The target is a bacterial anti-sigma factor antagonist.

Target sequence: MDIRSAGDVKIPVIIPRVDAHTAKEVEAKLNDLVNGGSKRIVCDFSQNDYISSAGLRVFLQMLKIMQKSGGKIVLCSLKPQVKEVFDMAGFSQLFRIFDTEEDAVKEL

Starting binder: NNKSSKEQKEAIRKIMKQYQPTIKLLADVLDDMKEEMKKAKDDDDDDDEEEETEFMKEIIKFYRKLAKKQLKRIRKRMKKLAKQQ

Predicted structure:
Amino acid sequence: MDIRSAGDVKIPVIIPRVDAHTAKEVEAKLNDLVNGGSKRIVCDFSQNDYISSAGLRVFLQMLKIMQKSGGKIVLCSLKPQVKEVFDMAGFSQLFRIFDTEEDAVKEL
Amino acid sequence: NNKSSKEQKEAIRKIMKQYQPTIKLLADVLDDMKEEMKKAKDDDDDDDEEEETEFMKEIIKFYRKLAKKQLKRIRKRMKKLAKQQ
């Protein structure tokens, strides 16, 4: 999983498929960012085609971790089919979601 | 509501198929969250874990409300179906 930076903002590029097999690797990489002191995270979904309930759980746990650390996590660049999953799962109510990485970075 | 029992069952199956992916997703998220909360509670014994558990309980409540909302939509669709001829 590639991770970009824009100043203090870390931008993990979410992998094309987040399922029960890959979700733990995504979780480990996100935890490494937080453990490294990152307080501003923009998750770039431009490459993501699929996310399972296990993947959704990872991002829900990241909300908890970021709340505890005083940091912020936001999402961007969701493909339409993945956006529908996030709407069904109530992610639009839990996360700030941006159309582009640029907009997300500006709001942090 | 004078449809045959077979026609009513088929219409109900179509409605359930429409909503099944959403209900399954919400149920799977709830199950995964509850399993993670059990692991944290069993493995840890300090105040920090209790605060994290309370956050997870709030998320579980949110998903329960969301699932109830979907079930309510299904019930409304079934009531409309029972009234249609």

Every structure and every effect on binding described here is predicted by computation, and none is measured.

The first trial is M33F. Met33, in the binder's first helix, rests against the target's Leu60. Predicted binding is essentially unchanged, and the starting design stays as the parent sequence. The phenylalanine keeps Leu60 and also reaches the target's Arg57, but the binder's Val29 loses the target's Leu56, so gain and loss may cancel.

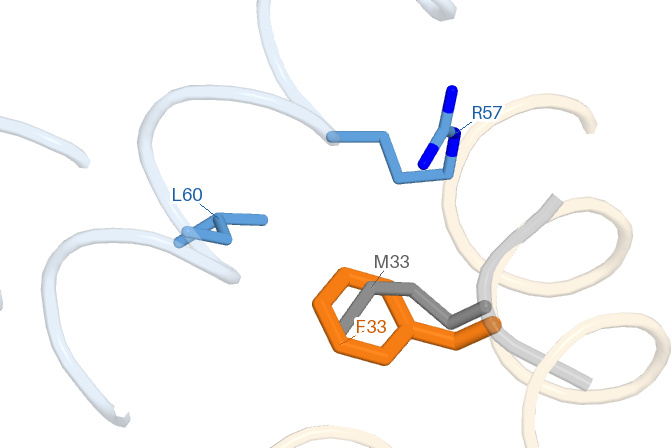
M33F beside the target's Arg57 and Leu60, with the old side chain in gray, the new one in orange and target residues in blue. These views use one predicted model apiece and draw its polar contacts as dashes; only those that persist from model to model count as bonds in the text.

Trial 2 is P21G+Y63A. Pro21, in the first helix, has no lasting contact, while Tyr63, in the second, lies against the target's Leu60 and Ala89 and hydrogen bonds to the Ala89 backbone. Predicted binding is weaker, and the pair is dropped. The binder cannot be placed reliably on the target. Alanine gives up the ring and hydroxyl with nothing in exchange, and glycine may loosen the helix, so either could be responsible.

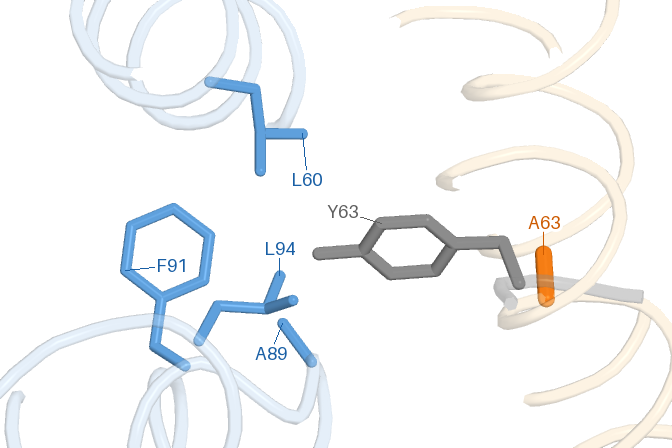
Y63A, overlaid on the parent pose, with the target's Leu60, Ala89, Phe91 and Leu94.

Trial 3, A82K, changes a residue near the end of the second helix that makes no regular contact with the target. The swap is computed to be neutral and is not kept. Lysine finds no partner either, as expected for a site away from the interface.

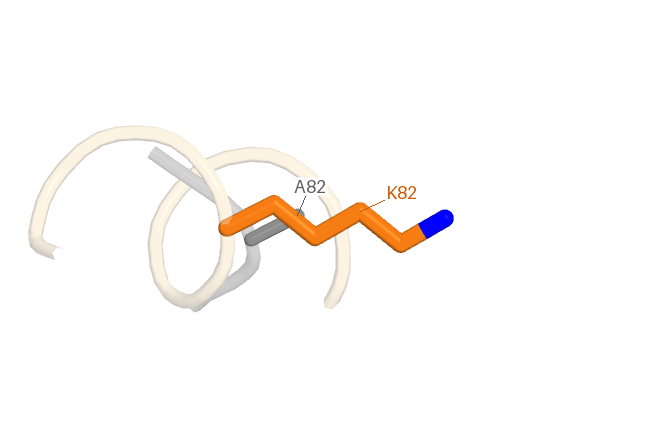
A82K, with the old binder overlaid on the new pose and no target residue near enough to draw.

Trial 4 combines V29I+M56E+Q70N. The binder's Val29 touches the target's Ser53 and Leu56, its Met56 lies against the target's Lys64, and its Gln70 has no steady partner. The combination is computed to be favorable and becomes the parent sequence. Ile29 now meets the target's Ala89, Glu56 forms a salt bridge with Lys64, and Asn70 remains free, while the binder's Phe55 loses the target's Leu63. Pairing an acid with the lysine and adding a little nonpolar bulk at 29 are both plausible sources of the gain.

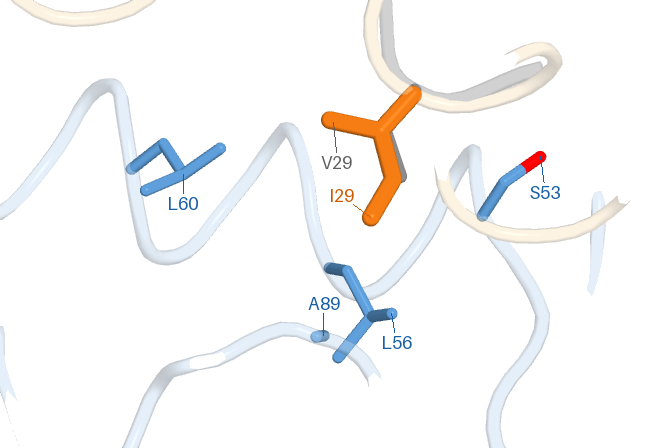
V29I among the target's Ser53, Leu56, Leu60 and Ala89.

In trial 5 the swap is L26H, at a first-helix leucine that only grazes the target's Met88 and Ala89. Predicted binding is stronger, and His26 is carried forward. The histidine hydrogen bonds to the backbone of Met88. The binder's Thr22 loses its contact with Met88, and its Glu36 loses a salt bridge to the target's Arg57. Even so, a polar ring that can satisfy an exposed backbone group seems to suit this spot better than a loosely fitting leucine.

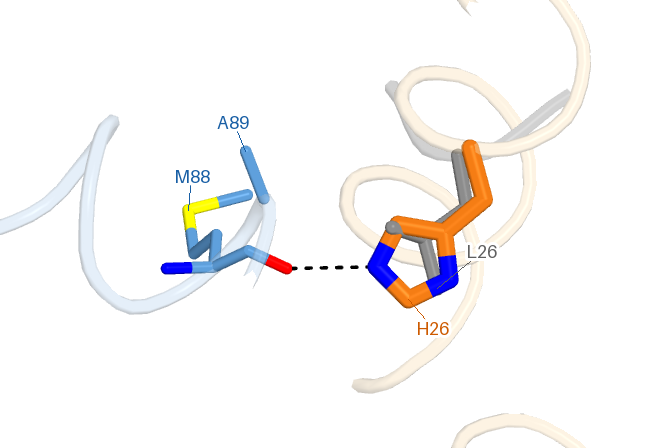
L26H next to the target's Met88 and Ala89.

Trial 6 tests Y63V alone. In the parent sequence, Tyr63 sits against the target's Ala89 and hydrogen bonds to its backbone. The swap is computed to be strongly unfavorable and is discarded. No dependable binding pose emerges. Valine is short, cannot make that hydrogen bond and is a poor helix former, and any of these could matter in this sequence.

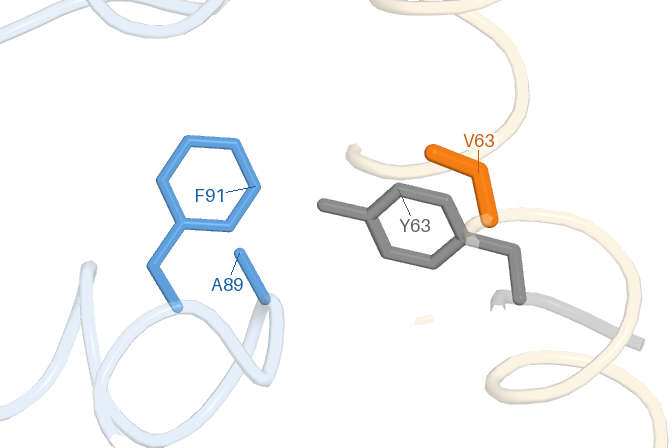
Y63V with the target's Ala89 and Phe91.

Trial 7 makes E36D+F55E+F62Y. Glu36 leans on the target's Arg57, Phe55 on its Leu63 and Lys64, and Phe62 on its Gly90, Gln93 and Leu94. Predicted binding is much weaker, so the parent sequence stands. The position of the binder becomes uncertain. Replacing one packed ring with a charge and adding a hydroxyl to another may spoil the nonpolar face of the second helix, although the shorter acid at 36 could also contribute.

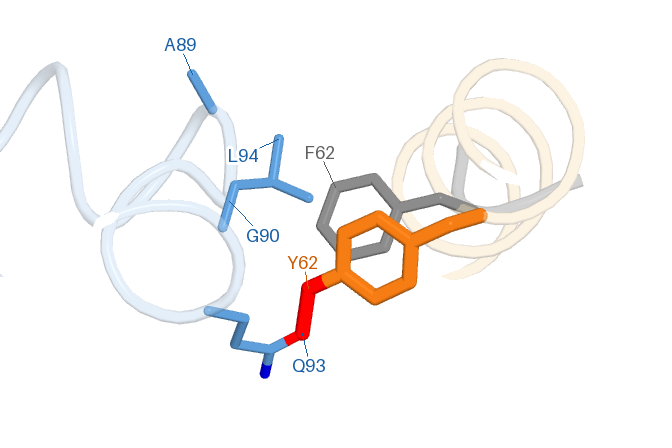
F62Y near the target's Ala89, Gly90, Gln93 and Leu94.

Trial 8 is R64K, at a second-helix arginine of the binder with no lasting target contact. Predicted binding stays about level, and the arginine is retained. The lysine keeps the positive charge and likewise does not engage the target.

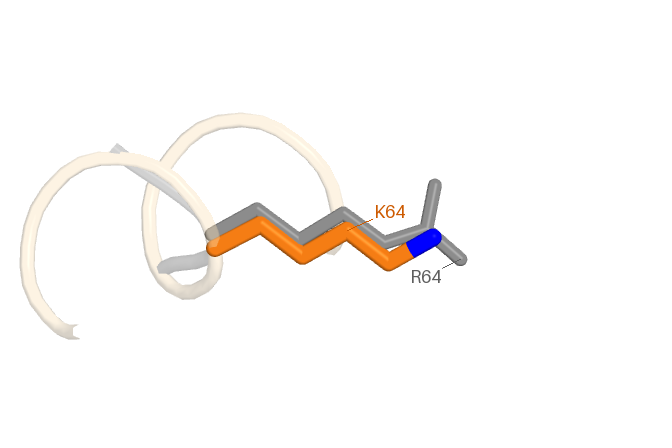
R64K, with no target residue within drawing range.

Trial 9 brings together I12L+E52K+I59L. Ile12 has no steady partner, Glu52 touches and forms a salt bridge with the target's Lys64, and Ile59 contacts the target's Leu60 and Leu94. Predicted binding is stronger, and all three swaps enter the parent sequence. Neither Leu12 nor Lys52 holds on to the target, while Leu59 lies along the target's Leu60, Gln61 and Lys64.

Other contacts shift too. The binder's Gln18 gains a hydrogen bond to the target's Glu84, His26 settles against Ala89, and Asp32 moves its packing from Arg57 to Ser53. The binder's Glu51 loses a salt bridge to the target's Lys68, and Phe62 leaves Gly90. This suggests a reseating of the helices, perhaps prompted by the different branching of leucine at 59, though no swap is tested alone.

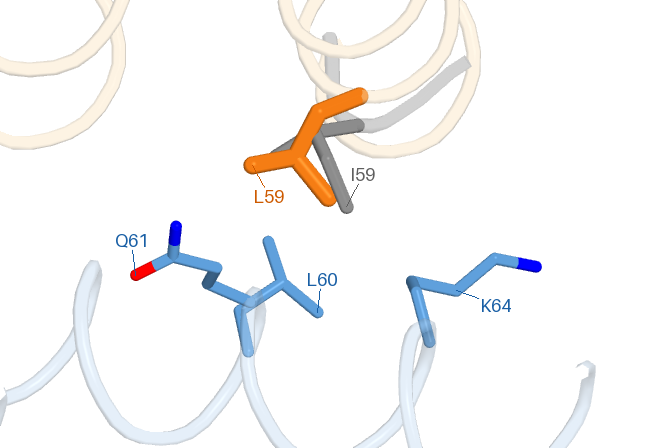
I59L, with the old binder overlaid on the new pose, beside the target's Leu60, Gln61 and Lys64.

Trial 10 is D28R+E58A. Asp28 just brushes the target's Ser53, and Glu58 forms a salt bridge with the target's Lys68. The pair is computed to be roughly neutral and is left behind. Arg28 is as marginal as the aspartate, and Ala58 has no partner. The bridge to Lys68 thus appears dispensable, unless the arginine offsets its loss.

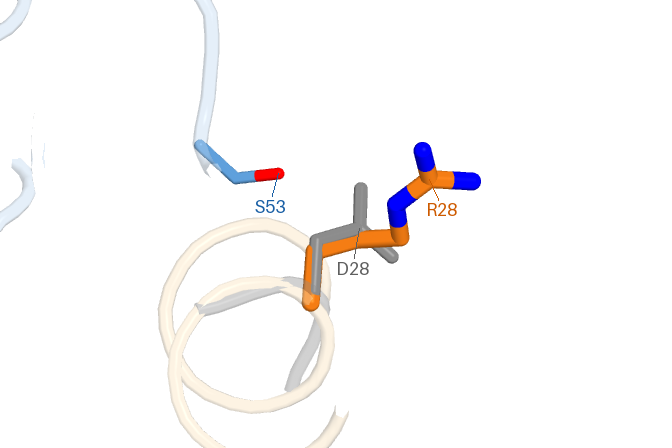
D28R beside the target's Ser53.

Trial 11 applies I29M+E36L+F55L. Ile29 now rests on the target's Ser53 and Leu56, Glu36 on its Arg57, and Phe55 on its Gln61, Lys64 and Ile65. The set is computed to be highly unfavorable and is not adopted. The binder has no well-defined placement. All three new side chains are hydrophobic, so that property alone is apparently insufficient. The shape of isoleucine, the breadth of the phenyl ring or a charge at 36 may be needed.

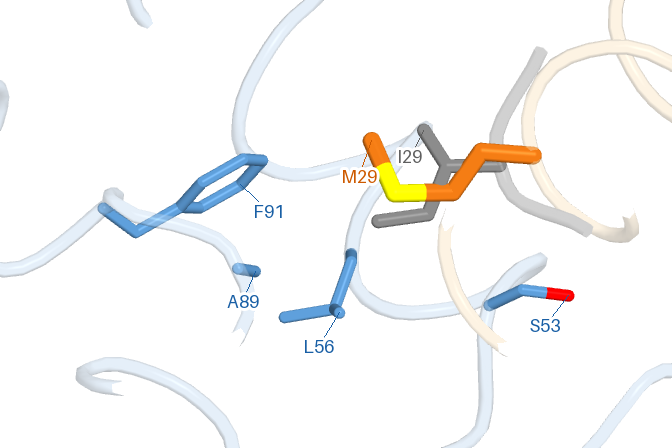
I29M with the target's Ser53, Leu56, Ala89 and Phe91.

In trial 12 the swaps are E36K+Y63E. Glu36 lies against the target's Arg57, while Tyr63 touches the target's Leu60 and Phe91 and hydrogen bonds to its Ala89 backbone. Predicted binding is stronger, making this the parent sequence. Lys36 forms a salt bridge with the target's Glu27 and still lies along Arg57, despite their like charges. Glu63 only skims Leu60. The binder's His26 moves its backbone hydrogen bond from Met88 to Ala89, and its Leu66 now contacts Phe91.

The new bridge may supply the gain, while His26 and Leu66 appear to take over the tyrosine's roles. That could explain why losing Tyr63 is tolerated here but not in the alanine and valine trials, which start from different parents.

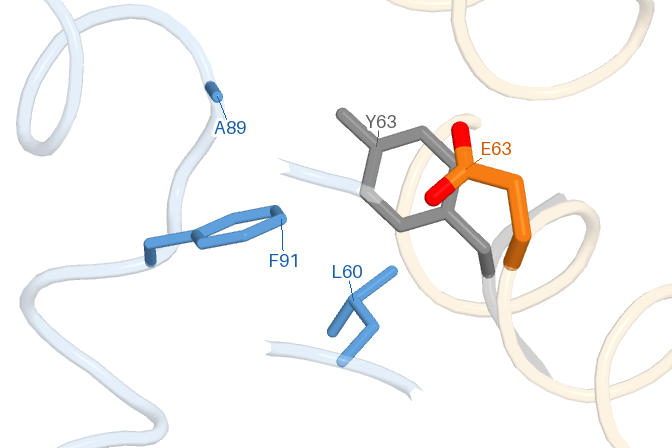
Y63E near the target's Leu60, Ala89 and Phe91.

Trial 13 is K3L+Q18L+D32A. Lys3 has no regular contact. Gln18 hydrogen bonds to the target's Glu84 and touches its Met88, and Asp32 nestles against the target's Ser53 and Ala54, hydrogen bonding to the serine and to the alanine backbone. Predicted binding is far weaker, and the swaps are dropped. No reliable pose is found. Neither leucine nor alanine has a side chain that can hydrogen bond, so the first helix probably loses polar anchors at both ends of its contact stretch.

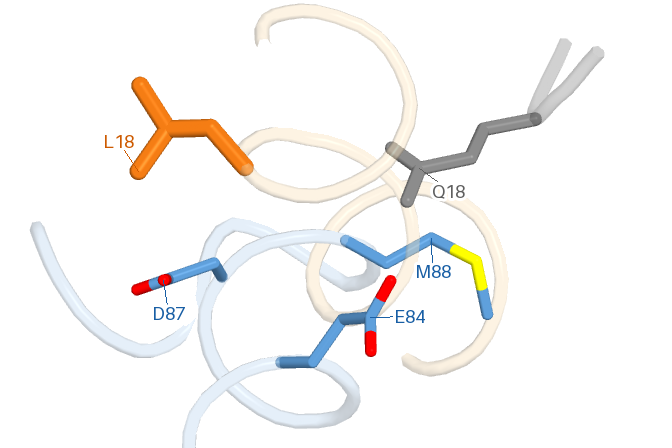
Q18L, overlaid on the parent pose, with the target's Glu84, Asp87 and Met88.

Trial 14 combines P21W+T22L+E58Q. Pro21 grazes the target's Met88, Thr22 sits against it, and Glu58 pairs with the target's Lys68. This variant is computed to be markedly unfavorable and is set aside. Trp21 does contact the target's Val85 and Met88, and the binder's Asp32 picks up Arg57, but Leu22 hardly reaches Met88 and Ala89, and Gln58 has no partner. Gln18 and His26 lose their hydrogen bonds to the target's Glu84 and Ala89. The added bulk may push the first helix out of position, a likelier cause than the lost Lys68 bridge given trial 10.

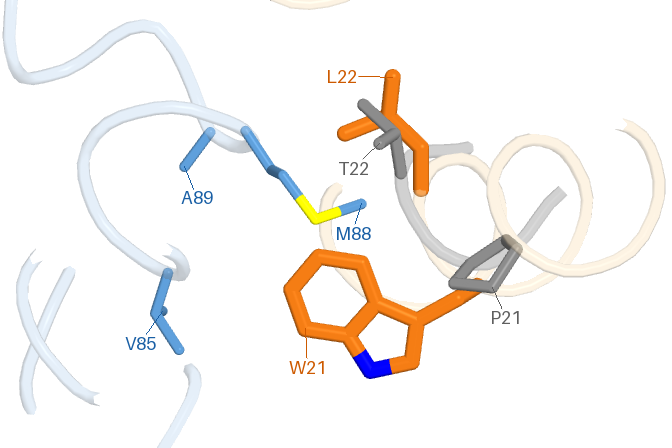
P21W+T22L with the target's Val85, Met88 and Ala89.

Trial 15, A82E, returns to the second-helix alanine that has no steady contact. Predicted binding is much weaker, so Ala82 stays. The binder can no longer be placed with confidence. The contacts do not explain this, and lysine here was computed to be neutral in the starting design.

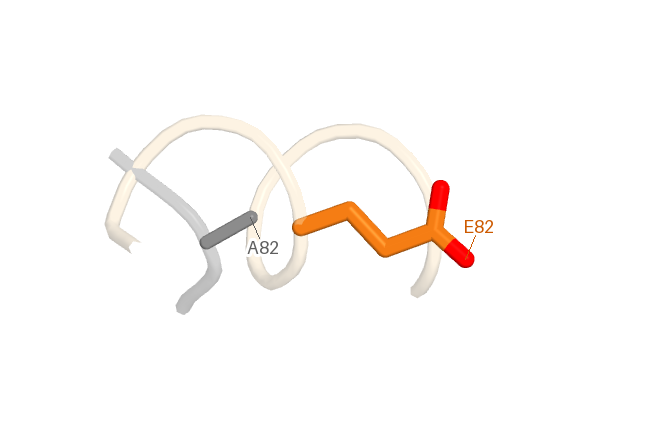
A82E, overlaid on the parent pose, with no target residue near enough to draw.

Trial 16 is P21G+D32A. Pro21 lightly touches the target's Met88, and Asp32 packs against and hydrogen bonds with the target's Ser53 and Ala54. The pair is computed to be strongly unfavorable and is not kept. Its pose is uncertain. D32A recurs from trial 13, which points toward the aspartate's hydrogen bonds, but P21G also appeared in the setback of trial 2, so the cause remains open.

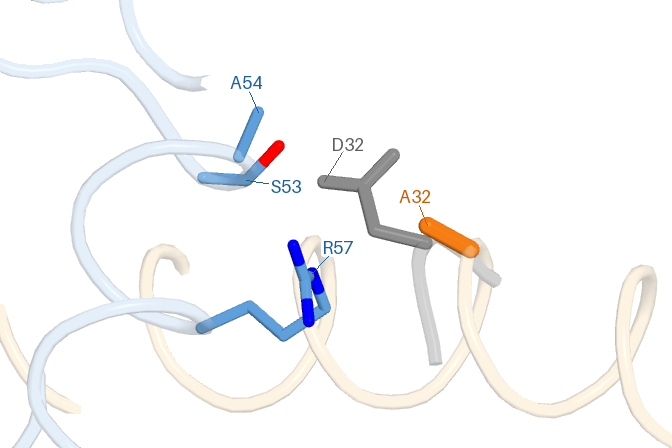
D32A, overlaid on the parent pose, beside the target's Ser53, Ala54 and Arg57.

Trial 17 makes L25S+I29E+L66M. Leu25 spans the target's Ser53, Leu56, Met88 and Ala89, Ile29 shares Ser53 and Leu56, and Leu66 lies on the target's Phe91 and Leu94. Predicted binding is far weaker, and the parent sequence is unchanged. No trustworthy complex results. A small polar residue and an acid probably suit the largely nonpolar surface around Leu56 poorly, while the effect of the milder L66M cannot be separated out.

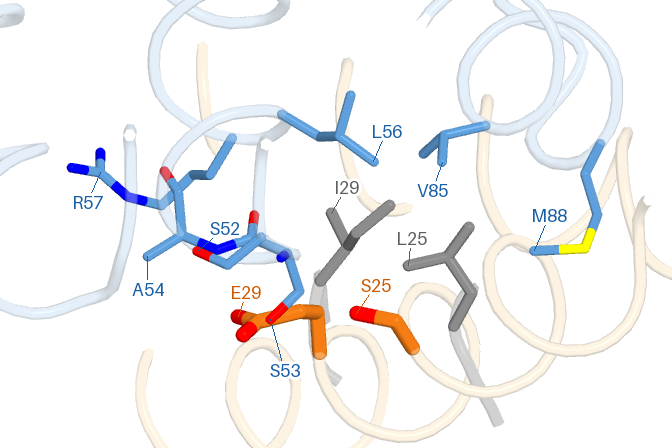
L25S+I29E, overlaid on the parent pose, with the target's Ser52, Ser53, Ala54, Leu56, Arg57, Val85 and Met88.

Trial 18 tests I29L+K36R+L59K. Ile29 contacts the target's Ser53 and Leu56, Lys36 bridges to its Glu27 while lying beside Arg57, and Leu59 runs along its Leu60, Gln61 and Lys64. The swaps are computed to be very unfavorable and are discarded. The binder lacks a settled pose. Lys59 would put a positive charge beside both a leucine and a lysine of the target, a plausible cause, though the two conservative swaps may also disturb the fit.

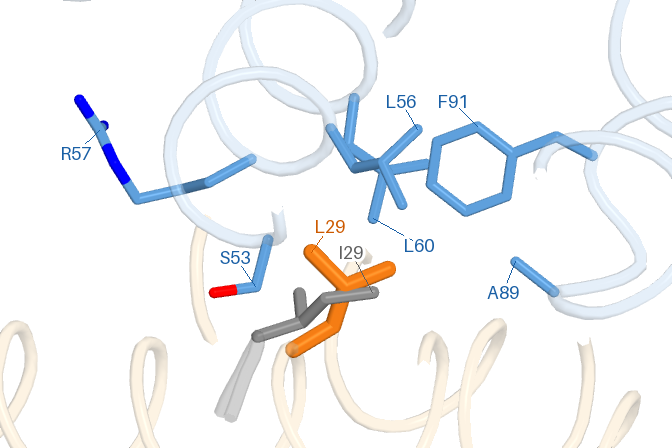
I29L, overlaid on the parent pose, among the target's Ser53, Leu56, Arg57, Leu60, Ala89 and Phe91.

Trial 19 is P21A+E58K+L66H. Pro21 brushes the target's Met88, Glu58 pairs with its Lys68, and Leu66 rests on its Phe91 and Leu94. Predicted binding is much weaker, and none of the swaps is kept. The placement is again unreliable. Histidine would bring polarity to a hydrophobic patch, and Lys58 could repel Lys68, going beyond the simple loss of a bridge. Removing the proline may matter too.

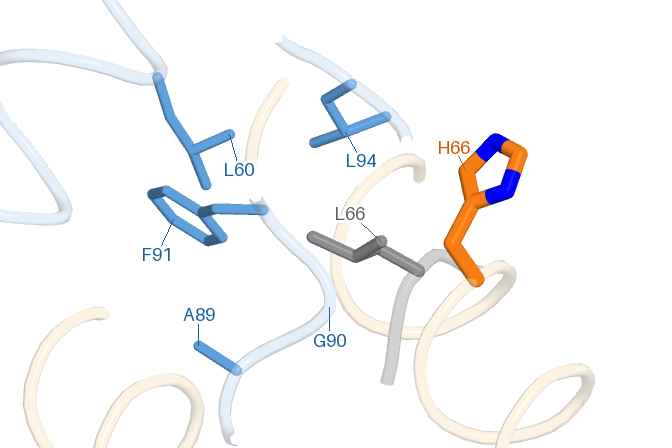
L66H, overlaid on the parent pose, with the target's Leu60, Ala89, Gly90, Phe91 and Leu94.

The best design overall comes from trial 12 and carries I12L+L26H+V29I+E36K+E52K+M56E+I59L+Y63E+Q70N. Its predicted binding is far stronger than that of the starting design, and its interface is modelled with confidence.

Final binder: NNKSSKEQKEALRKIMKQYQPTIKLHADILDDMKEKMKKAKDDDDDDDEEEKTEFEKELIKFERKLAKKNLKRIRKRMKKLAKQQ

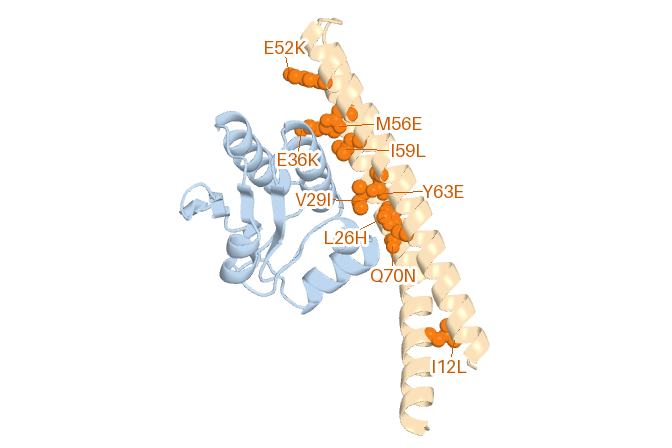
The final complex, with the target in pale blue, the binder in pale orange and side chains that differ from the start as orange spheres.

The predictions favor two helices that cover the target's nonpolar surface with well-fitted hydrophobic side chains. On the first, Leu25, Ile29 and Met33 cover the stretch from the target's Ser53 to Leu60, with Leu25 and Thr22 reaching Met88. On the second, Phe55, Leu59 and Phe62 lie along the target's Leu60 to Ile65, and Phe62 and Leu66 extend to its Leu94, with Leu66 also on Phe91.

Around this core, they favor polar side chains with specific partners on the target: Gln18 with Glu84, Asp32 with Ser53 and Ala54, Lys36 with Glu27, and His26 with the Ala89 backbone. Asn70, free when first introduced, also hydrogen bonds to the Met88 and Ala89 backbone in the final model. Of all the retained swaps, only L26H is shown to be favorable in isolation. The bridge from Glu58 to the target's Lys68 looks optional, and Tyr63 seems replaceable when other residues cover Ala89 and Phe91.

The predictions disfavor variants with polar or charged residues at binder positions 25, 29, 55, 59 and 66, extra bulk at 21 and 22, or no hydrogen-bonding side chain at 18 and 32. Every variant lacking Pro21 also fares worse. These warnings come from combined swaps and are tentative for any one position. Valine at 63 and glutamate at 82 are each computed to be strongly unfavorable alone, and the latter shows that even a site away from the target needs checking.